A binder for this site on the DUF2958 domain-containing protein from Nitrososphaerota had to meet two kinds of chemistry at once. Hydrophobic side chains on the target's strands and loops offered a surface to cover, while beside them lay acidic side chains and backbone groups that give up water cheaply only if they gain a polar partner. All structures and binding outcomes described here were computed, and none was measured.

Target sequence: MENIPKLYETEQTKAQDKIIYQKYEISAIGFYWLIAELDRKTNTAFGYANLHDDFNAEWGYISIEELLDNGAQLVQDWKPCKFNEAMNMIKENKA

Starting minibinder, 70 residues: EEELEEIFAVMRRMARRIKKKGDTKLYYEVLSLIEKMIEAEEEDYEEFEEYFQALAEILRSFFRRSFRRQ

Predicted structure:
């Protein structure tokens, strides 16, 4: 899938059912971002941010430029999937 | 062992990015916490975790600058 929904295009979809098209991470410290919407003009995304703190993880608007500038890396070979499926995979891989 | 060294390397790289953005005070706080984590590594797991959480909170605030909650 080459076209990620633009901002607000998945507003009618429940969070658990939103498709995650990209994952960014700083894996050594447990930071990750799951991207559901992207405005390619402004490089602003809507997604789920977990900064090594499951309790405070939340959905919000994310600057992709800021992520890359601060050392987050786009996960290679990410297969788009529903948010709940992505969360299950992340939970299963925790040590 | 090897994972801890990678964690410290990542943290030092992030500290350098903070310095490059001009926040010298925060840069030294991060370096101080890394040093304390290294010293606590084999002596006191509770202290190590406490310093890691303090460092993580500093790094979270750096990413929250542009983050807008829905």
């Amino acid at each position: 899938m080459e076209n990620i929904p633009k901002l607000y295009e998945t507003e009618q979809t429940k969070a658990q059912d939103k498709i995650i098209y990209q994952k960014y991470e700083i894996s050594a410290i447990g930071f990750y971002w799951l991207i559901a919407e992207l405005d390619r003009k402004t490089n602003t995304a809507f997604g789920y941010a977990n900064l090594h703190d499951d309790f405070n993880a939340e959905w919000g608007y994310i600057s992709i430029e800021e992520l890359l500038d601060n050392g987050a890396q786009l996960v290679q070979d990410w297969k788009p999937c529903k948010f709940n499926e992505a969360m299950n995979m992340i939970k299963e891989n925790k040590a | 062992e090897e994972e801890l060294e990678e964690i410290f390397a990542v943290m030092r790289r992030m500290a350098r990015r903070i310095k490059k953005k001009g926040d010298t005070k925060l840069y030294y706080e991060v370096l101080s916490l890394i040093e304390k984590m290294i010293e606590a590594e084999e002596e006191d797991y509770e202290e190590f975790e406490e310093y890691f959480q303090a460092l993580a909170e500093i790094l979270r605030s750096f990413f929250r600058r542009s983050f807008r909650r829905q």

The binder's first helix lay along target I26, A28 and I29 and reached D69 and N70. Its third helix set F63 against target I26, F31, W33, L67 and N70, and its tail ran along the target strand from E58 to I62. Every mutation below was made in the binder, on the running best, which began as this starting design.

The binder with F62Y/F67L was a weaker predicted hit than the running best. Binder F62 had only grazed target E66 and N70, whereas F67 had rested on target A49, E58, G60 and I62. The variant could not be placed with confidence, so its contacts were unknown. Losing the flat ring at 67 was a plausible cause, but the pair did not isolate it.

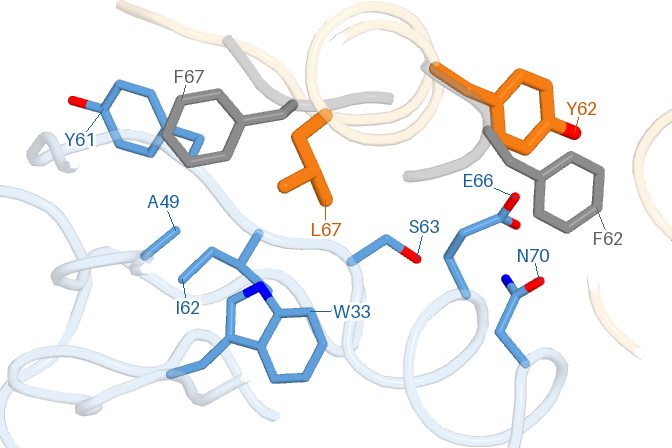
F62Y/F67L near target W33, A49, Y61, I62, E66 and N70, with old side chains in gray, new ones in orange and target residues in blue. The close-ups each come from a single predicted structure, whose polar contacts are dashed; the text goes by what most predictions agree on, which may be fewer bonds.

Benchmarked against the running best, the R68M variant ranked about equally for predicted binding. Binder R68 had lain against target Y61 and shared a backbone hydrogen bond with it. In a shifted pose, methionine settled on target A49, G60 and I62, while binder F67 reached target F31, W33 and L51. Binder L59 and F63 lost hydrophobic contacts, so gains and losses may have cancelled. R68 was retained.

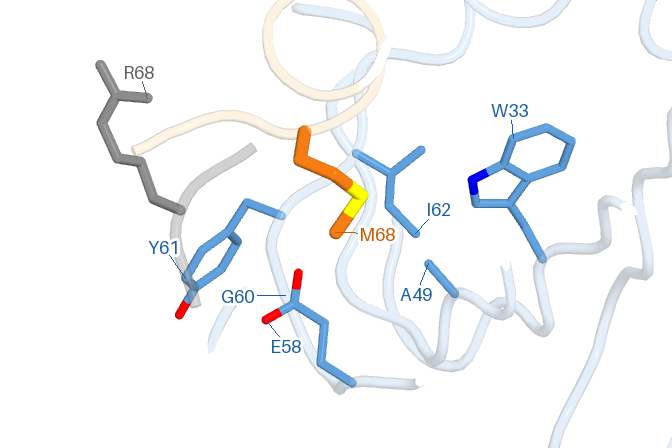
R68M with target A49, G60, Y61 and I62, the old binder overlaid on the new pose.

The R65M/F67H variant seemed, in the prediction, to bind about as strongly as the running best. Binder R65 had scarcely reached target E66, but M65 spread over target A49, E58, W59, G60 and I62, much of the surface F67 had covered. H67 instead touched and hydrogen-bonded to target E58. Methionine may have stood in for the missing phenyl ring. Neither mutation was kept.

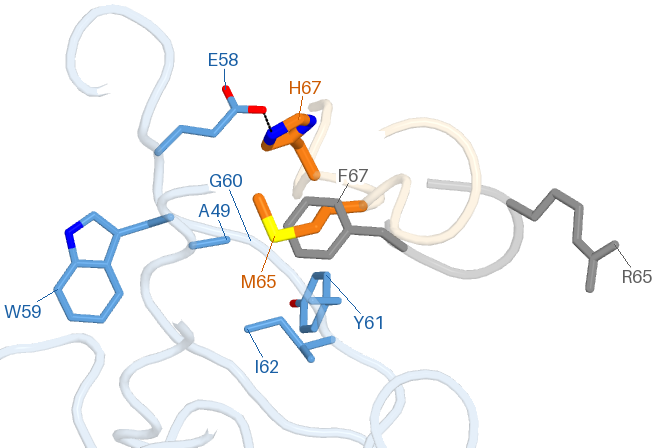
R65M/F67H with target A49 and E58 through I62, the old binder overlaid on the new pose.

Introduced into the running best, F67M/R68I produced a loss in predicted binding. The mutations replaced both the ring on the target strand and its neighbour, which had paired with target Y61. No reliable pose emerged, and the loss could not be assigned to either position.

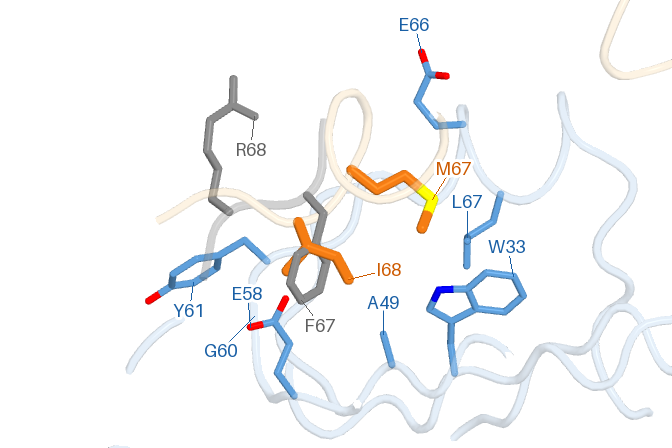
F67M/R68I near target W33, A49, E58, G60 and Y61.

F62A/F67E was examined next, and predicted binding was diminished by it. Again the placement was too uncertain to read. A glutamate at 67 would have brought negative charge to a largely nonpolar patch beside target E58, which seemed unfavourable, although trimming binder F62 might also have disturbed its helix.

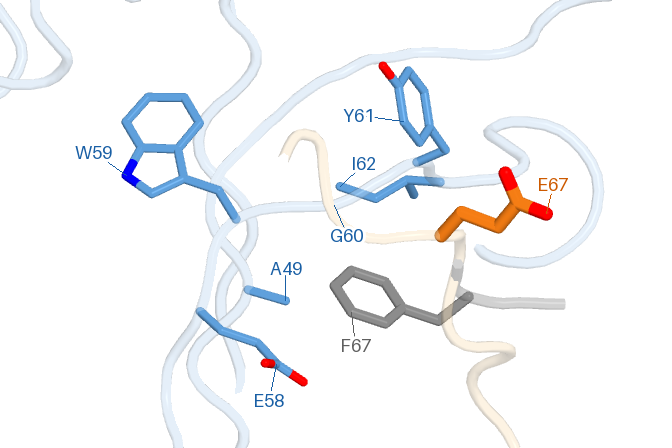
F67E with target A49 and E58 through I62, the variant overlaid on the earlier design's pose.

The predicted affinity class for F52W/R65Q was essentially unaltered. The larger ring at binder position 52 moved from target H52 to I29, glutamine at 65 made no lasting contact, and binder M14 lost touch with target I26. The exchange brought no evident advantage and was not carried forward.

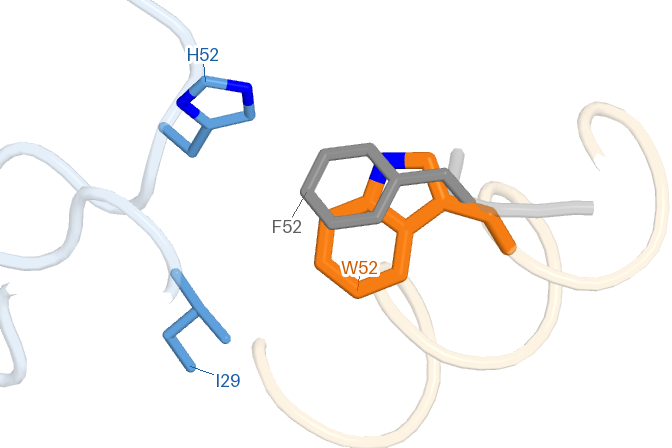
F52W with target I29 and H52.

The binder with R64K was predicted to be a hit comparable to the running best. Binder R64 had had no stable partner on the target, and lysine kept the charge while leaning on target L51. That added contact apparently mattered little, and the starting design remained the running best.

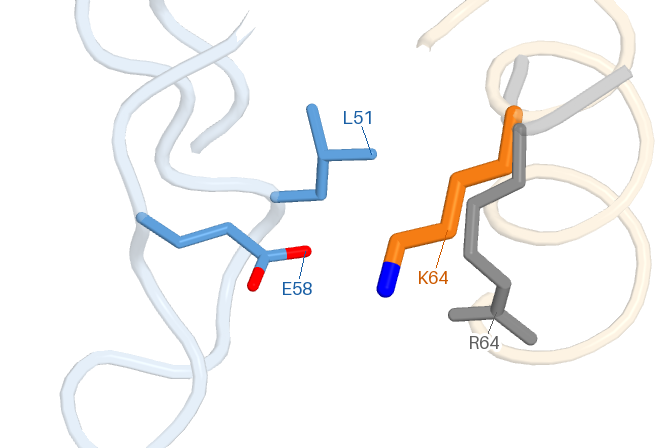
R64K with target L51 and E58.

Against the running best, the M11F/M14V variant ranked far higher for predicted binding. Binder F11 lay on target I29 as methionine had, while the shorter V14 gave up the contact with target I26. Binder V10 moved from target A28 onto I26 and I29, and binder R13 reached target G71, though binder S66 lost its hydrogen bond to target E66. The first helix may have seated better with less bulk at 14, but the two mutations were not tested separately. This variant became the running best.

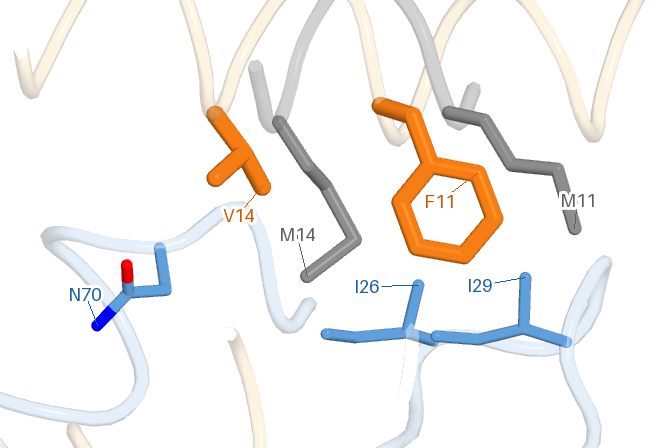
M11F/M14V with target I26, I29 and N70.

The model suggested that the R17Q variant bound far less strongly than the running best. Binder R17 had hydrogen-bonded to the backbone of target D69 and to N70. Glutamine still touched both residues but made neither bond, and new backbone hydrogen bonds from binder R13 to target L68 and D69 did not make up the difference. This acidic edge probably suited arginine's reach, charge and multiple donors.

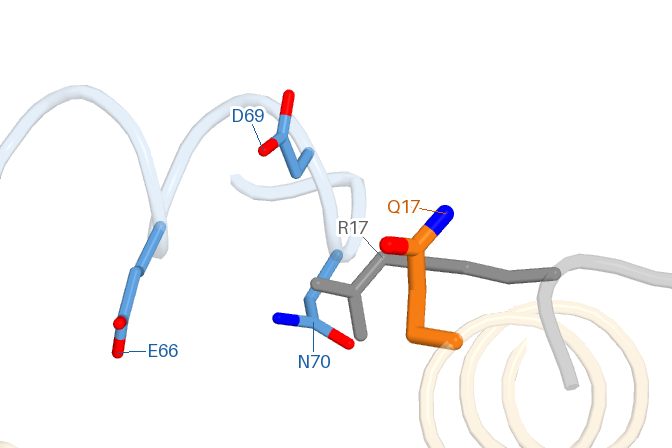
R17Q with target E66, D69 and N70.

Placed in the running best, F63M produced a loss in predicted binding. Binder F63 had spanned target I26, F31, W33, L51, E66, L67 and N70. Methionine kept F31, W33, L67 and N70 but let go of the rest, suggesting that a narrow, flexible chain filled this aromatic-lined hollow less well than a ring.

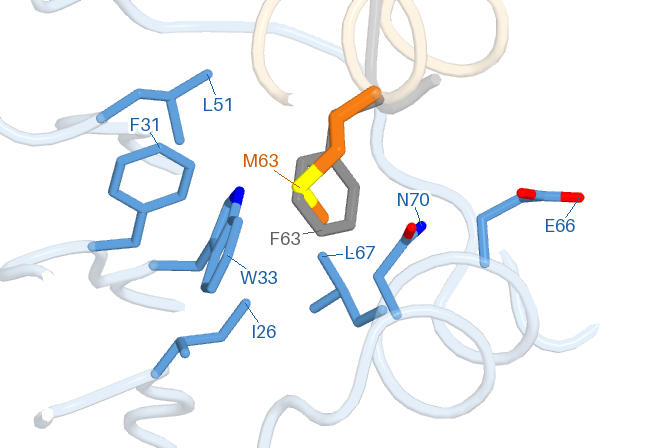
F63M with target I26, F31, W33, L51, E66, L67 and N70.

When R68L was examined, predicted binding was diminished. The backbone hydrogen bond from binder position 68 to target Y61 disappeared, and leucine found no steady partner. Binder F63 also lost target I26, and F67 lost target A49. Since leucine has the same backbone groups, the effect was presumably indirect, through the way the tail lay. Methionine had been tolerated here earlier, but it had found alternative packing.

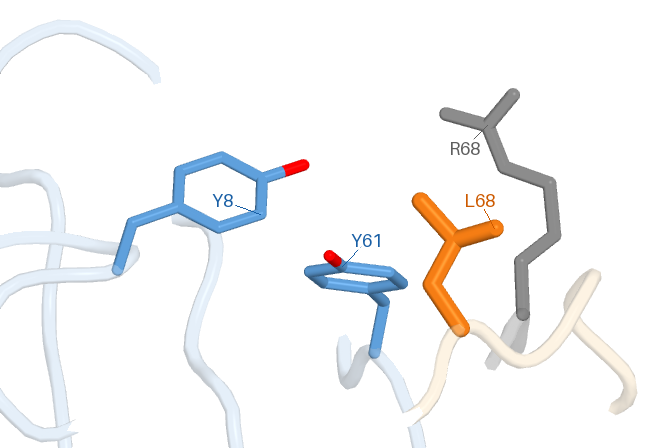
R68L with target Y8 and Y61, the old binder overlaid on the new pose.

For A56V, the predicted affinity class was about the same. Binder A56 had only brushed target F31, and valine made fuller contact with it. Binder Q70 gained a backbone hydrogen bond to target W59 but left Y61, and binder F63 lost target L51. There appeared to be room for valine but little net reward, so alanine stayed.

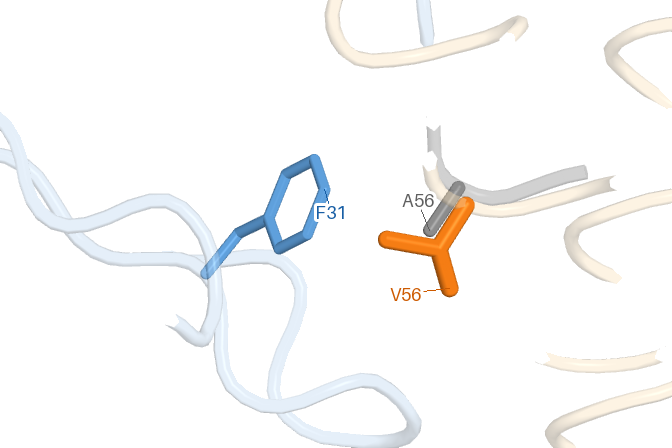
A56V with target F31.

The binder with F11H was a stronger predicted hit than the running best. Histidine only skimmed target I29, where phenylalanine had packed, so the local contact did not explain the gain. Elsewhere, binder R13 formed hydrogen bonds to the backbone of target L68 and D69, and binder K21 formed a salt bridge with target E66. Binder R17 lost its backbone bond to target D69 but now made salt bridges with E66 and D69. A less bulky, more polar ring may have let the helix settle toward the acidic edge. F11H was carried forward with M14V as the running best.

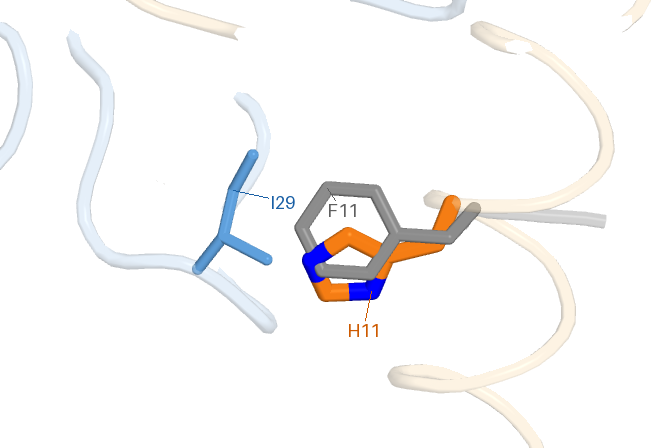
F11H with target I29.

Measured only in silico against this running best, the F67L variant ranked far lower for predicted binding. Binder F67 had covered target A49, E58, W59, G60 and I62, whereas leucine just grazed Y61. Binder R68 gained a salt bridge to target E58 but lost its backbone pairing with Y61. This single mutation showed that hydrophobicity alone was insufficient here. A flat ring probably fitted the shallow surface over target G60 better than a branched chain.

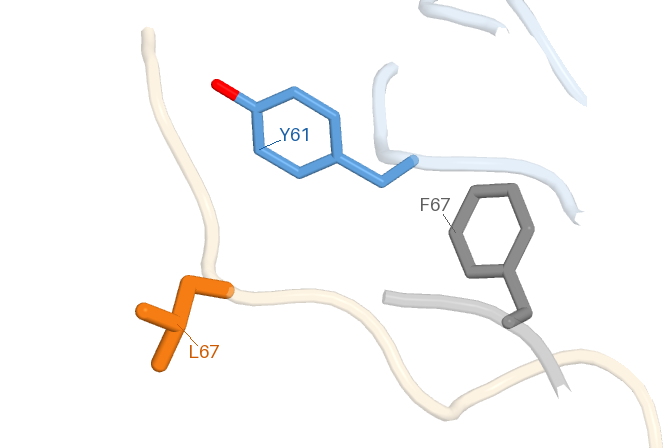
F67L with target Y61, the old binder overlaid on the new pose.

Tried again in the H11 background, F63M was predicted to bind far less strongly than the running best. Methionine held target F31, W33 and N70 but lost I26, and binder R17 no longer packed against target N70. The contact changes were modest for so large a drop, but the result agreed with the earlier preference for phenylalanine.

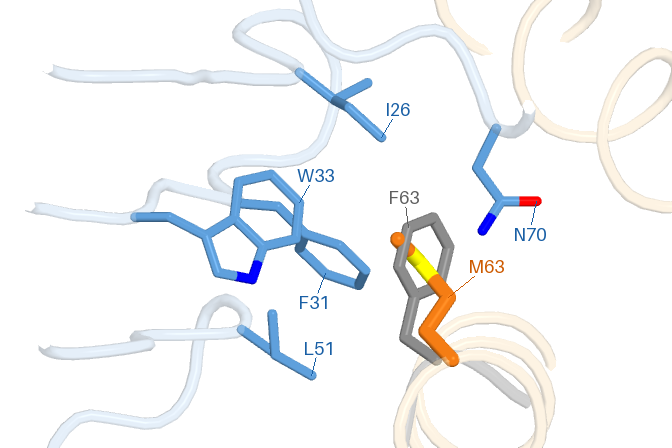
F63M with target I26, F31, W33, L51 and N70.

Introducing S66Y produced a large loss in predicted binding. Like binder S66, tyrosine touched target E66, and it added a backbone hydrogen bond to target S63, while binder R13 lost its bond to target L68. The contacts did not account for the size of the loss, although the ring may have been awkward to accommodate where the helix gave way to the tail.

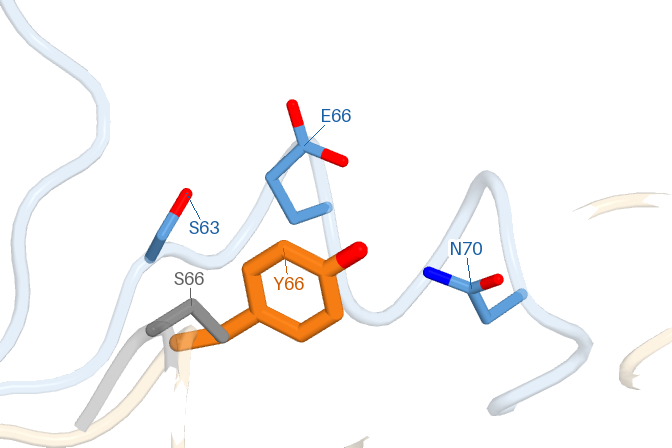
S66Y with target S63, E66 and N70.

R17M was examined, and predicted binding was greatly diminished by it. Binder R17 had made salt bridges with target E66 and D69 and a hydrogen bond to N70. Methionine merely rested on N70, and binder R13 also lost its backbone bonds to target L68 and D69. Together with R17Q, this suggested that neither neutral polarity nor a long nonpolar chain could replace the guanidinium group.

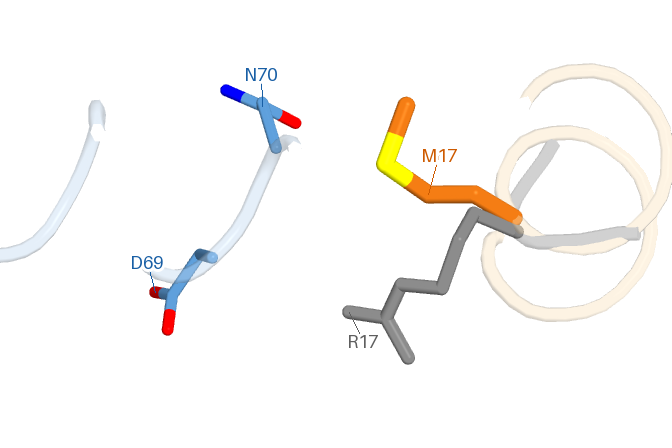
R17M with target D69 and N70, the old binder overlaid on the new pose.

The predicted affinity class for V10I/F67H was severely compromised. Binder I10 kept valine's contacts with target I26 and I29 and added G71. H67, however, made only glancing contact with target G60 and Y61, and binder R68 lost its backbone bond to Y61. Unlike the earlier histidine variant, this one had no M65 to cover the vacated patch. That made F67H the likelier cause, though V10I could not be cleared.

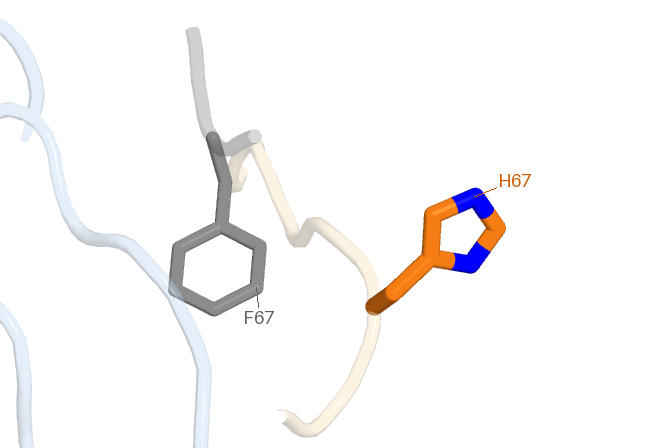
F67H with the old binder overlaid on the new pose and no target residue near enough to be drawn.

The best design overall was the one reached with F11H, which differed from the start by M11H/M14V. It ranked far higher than the start for predicted binding, and its modelled interface was confident.

Final sequence: EEELEEIFAVHRRVARRIKKKGDTKLYYEVLSLIEKMIEAEEEDYEEFEEYFQALAEILRSFFRRSFRRQ

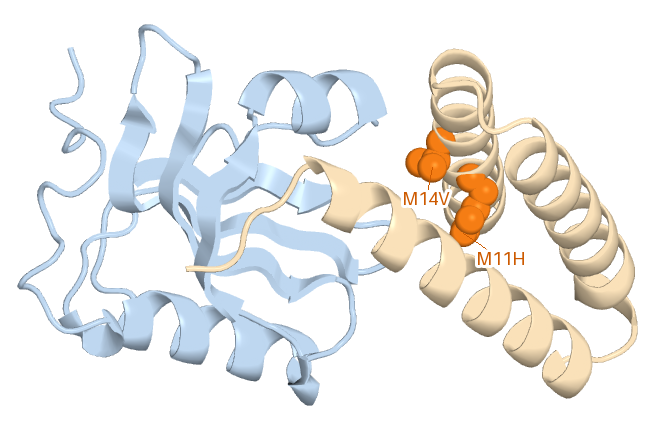
The final complex, with the target in pale blue, the binder in pale orange and the side chains that differ from the start as orange spheres.

The predictions favoured a binder carried by F63, F67 and R17. Binder position 63 called for phenylalanine against target I26, F31 and W33, and position 67 for another over target A49 and E58 to I62, with the backbone of binder R68 paired to target Y61. Position 17 called for arginine facing target E66, D69 and N70, supported by binder R13 and K21. On the first helix, the predictions preferred histidine at 11 together with valine at 14, with binder V10 covering target I26 and I29. The changes tried at binder positions 52, 56, 64 and 65 were tolerated without net benefit. The predictions argued against methionine at 63, neutral residues at 17, tyrosine at 66, leucine at 68, and any replacement of F67 that left its patch of the target uncovered.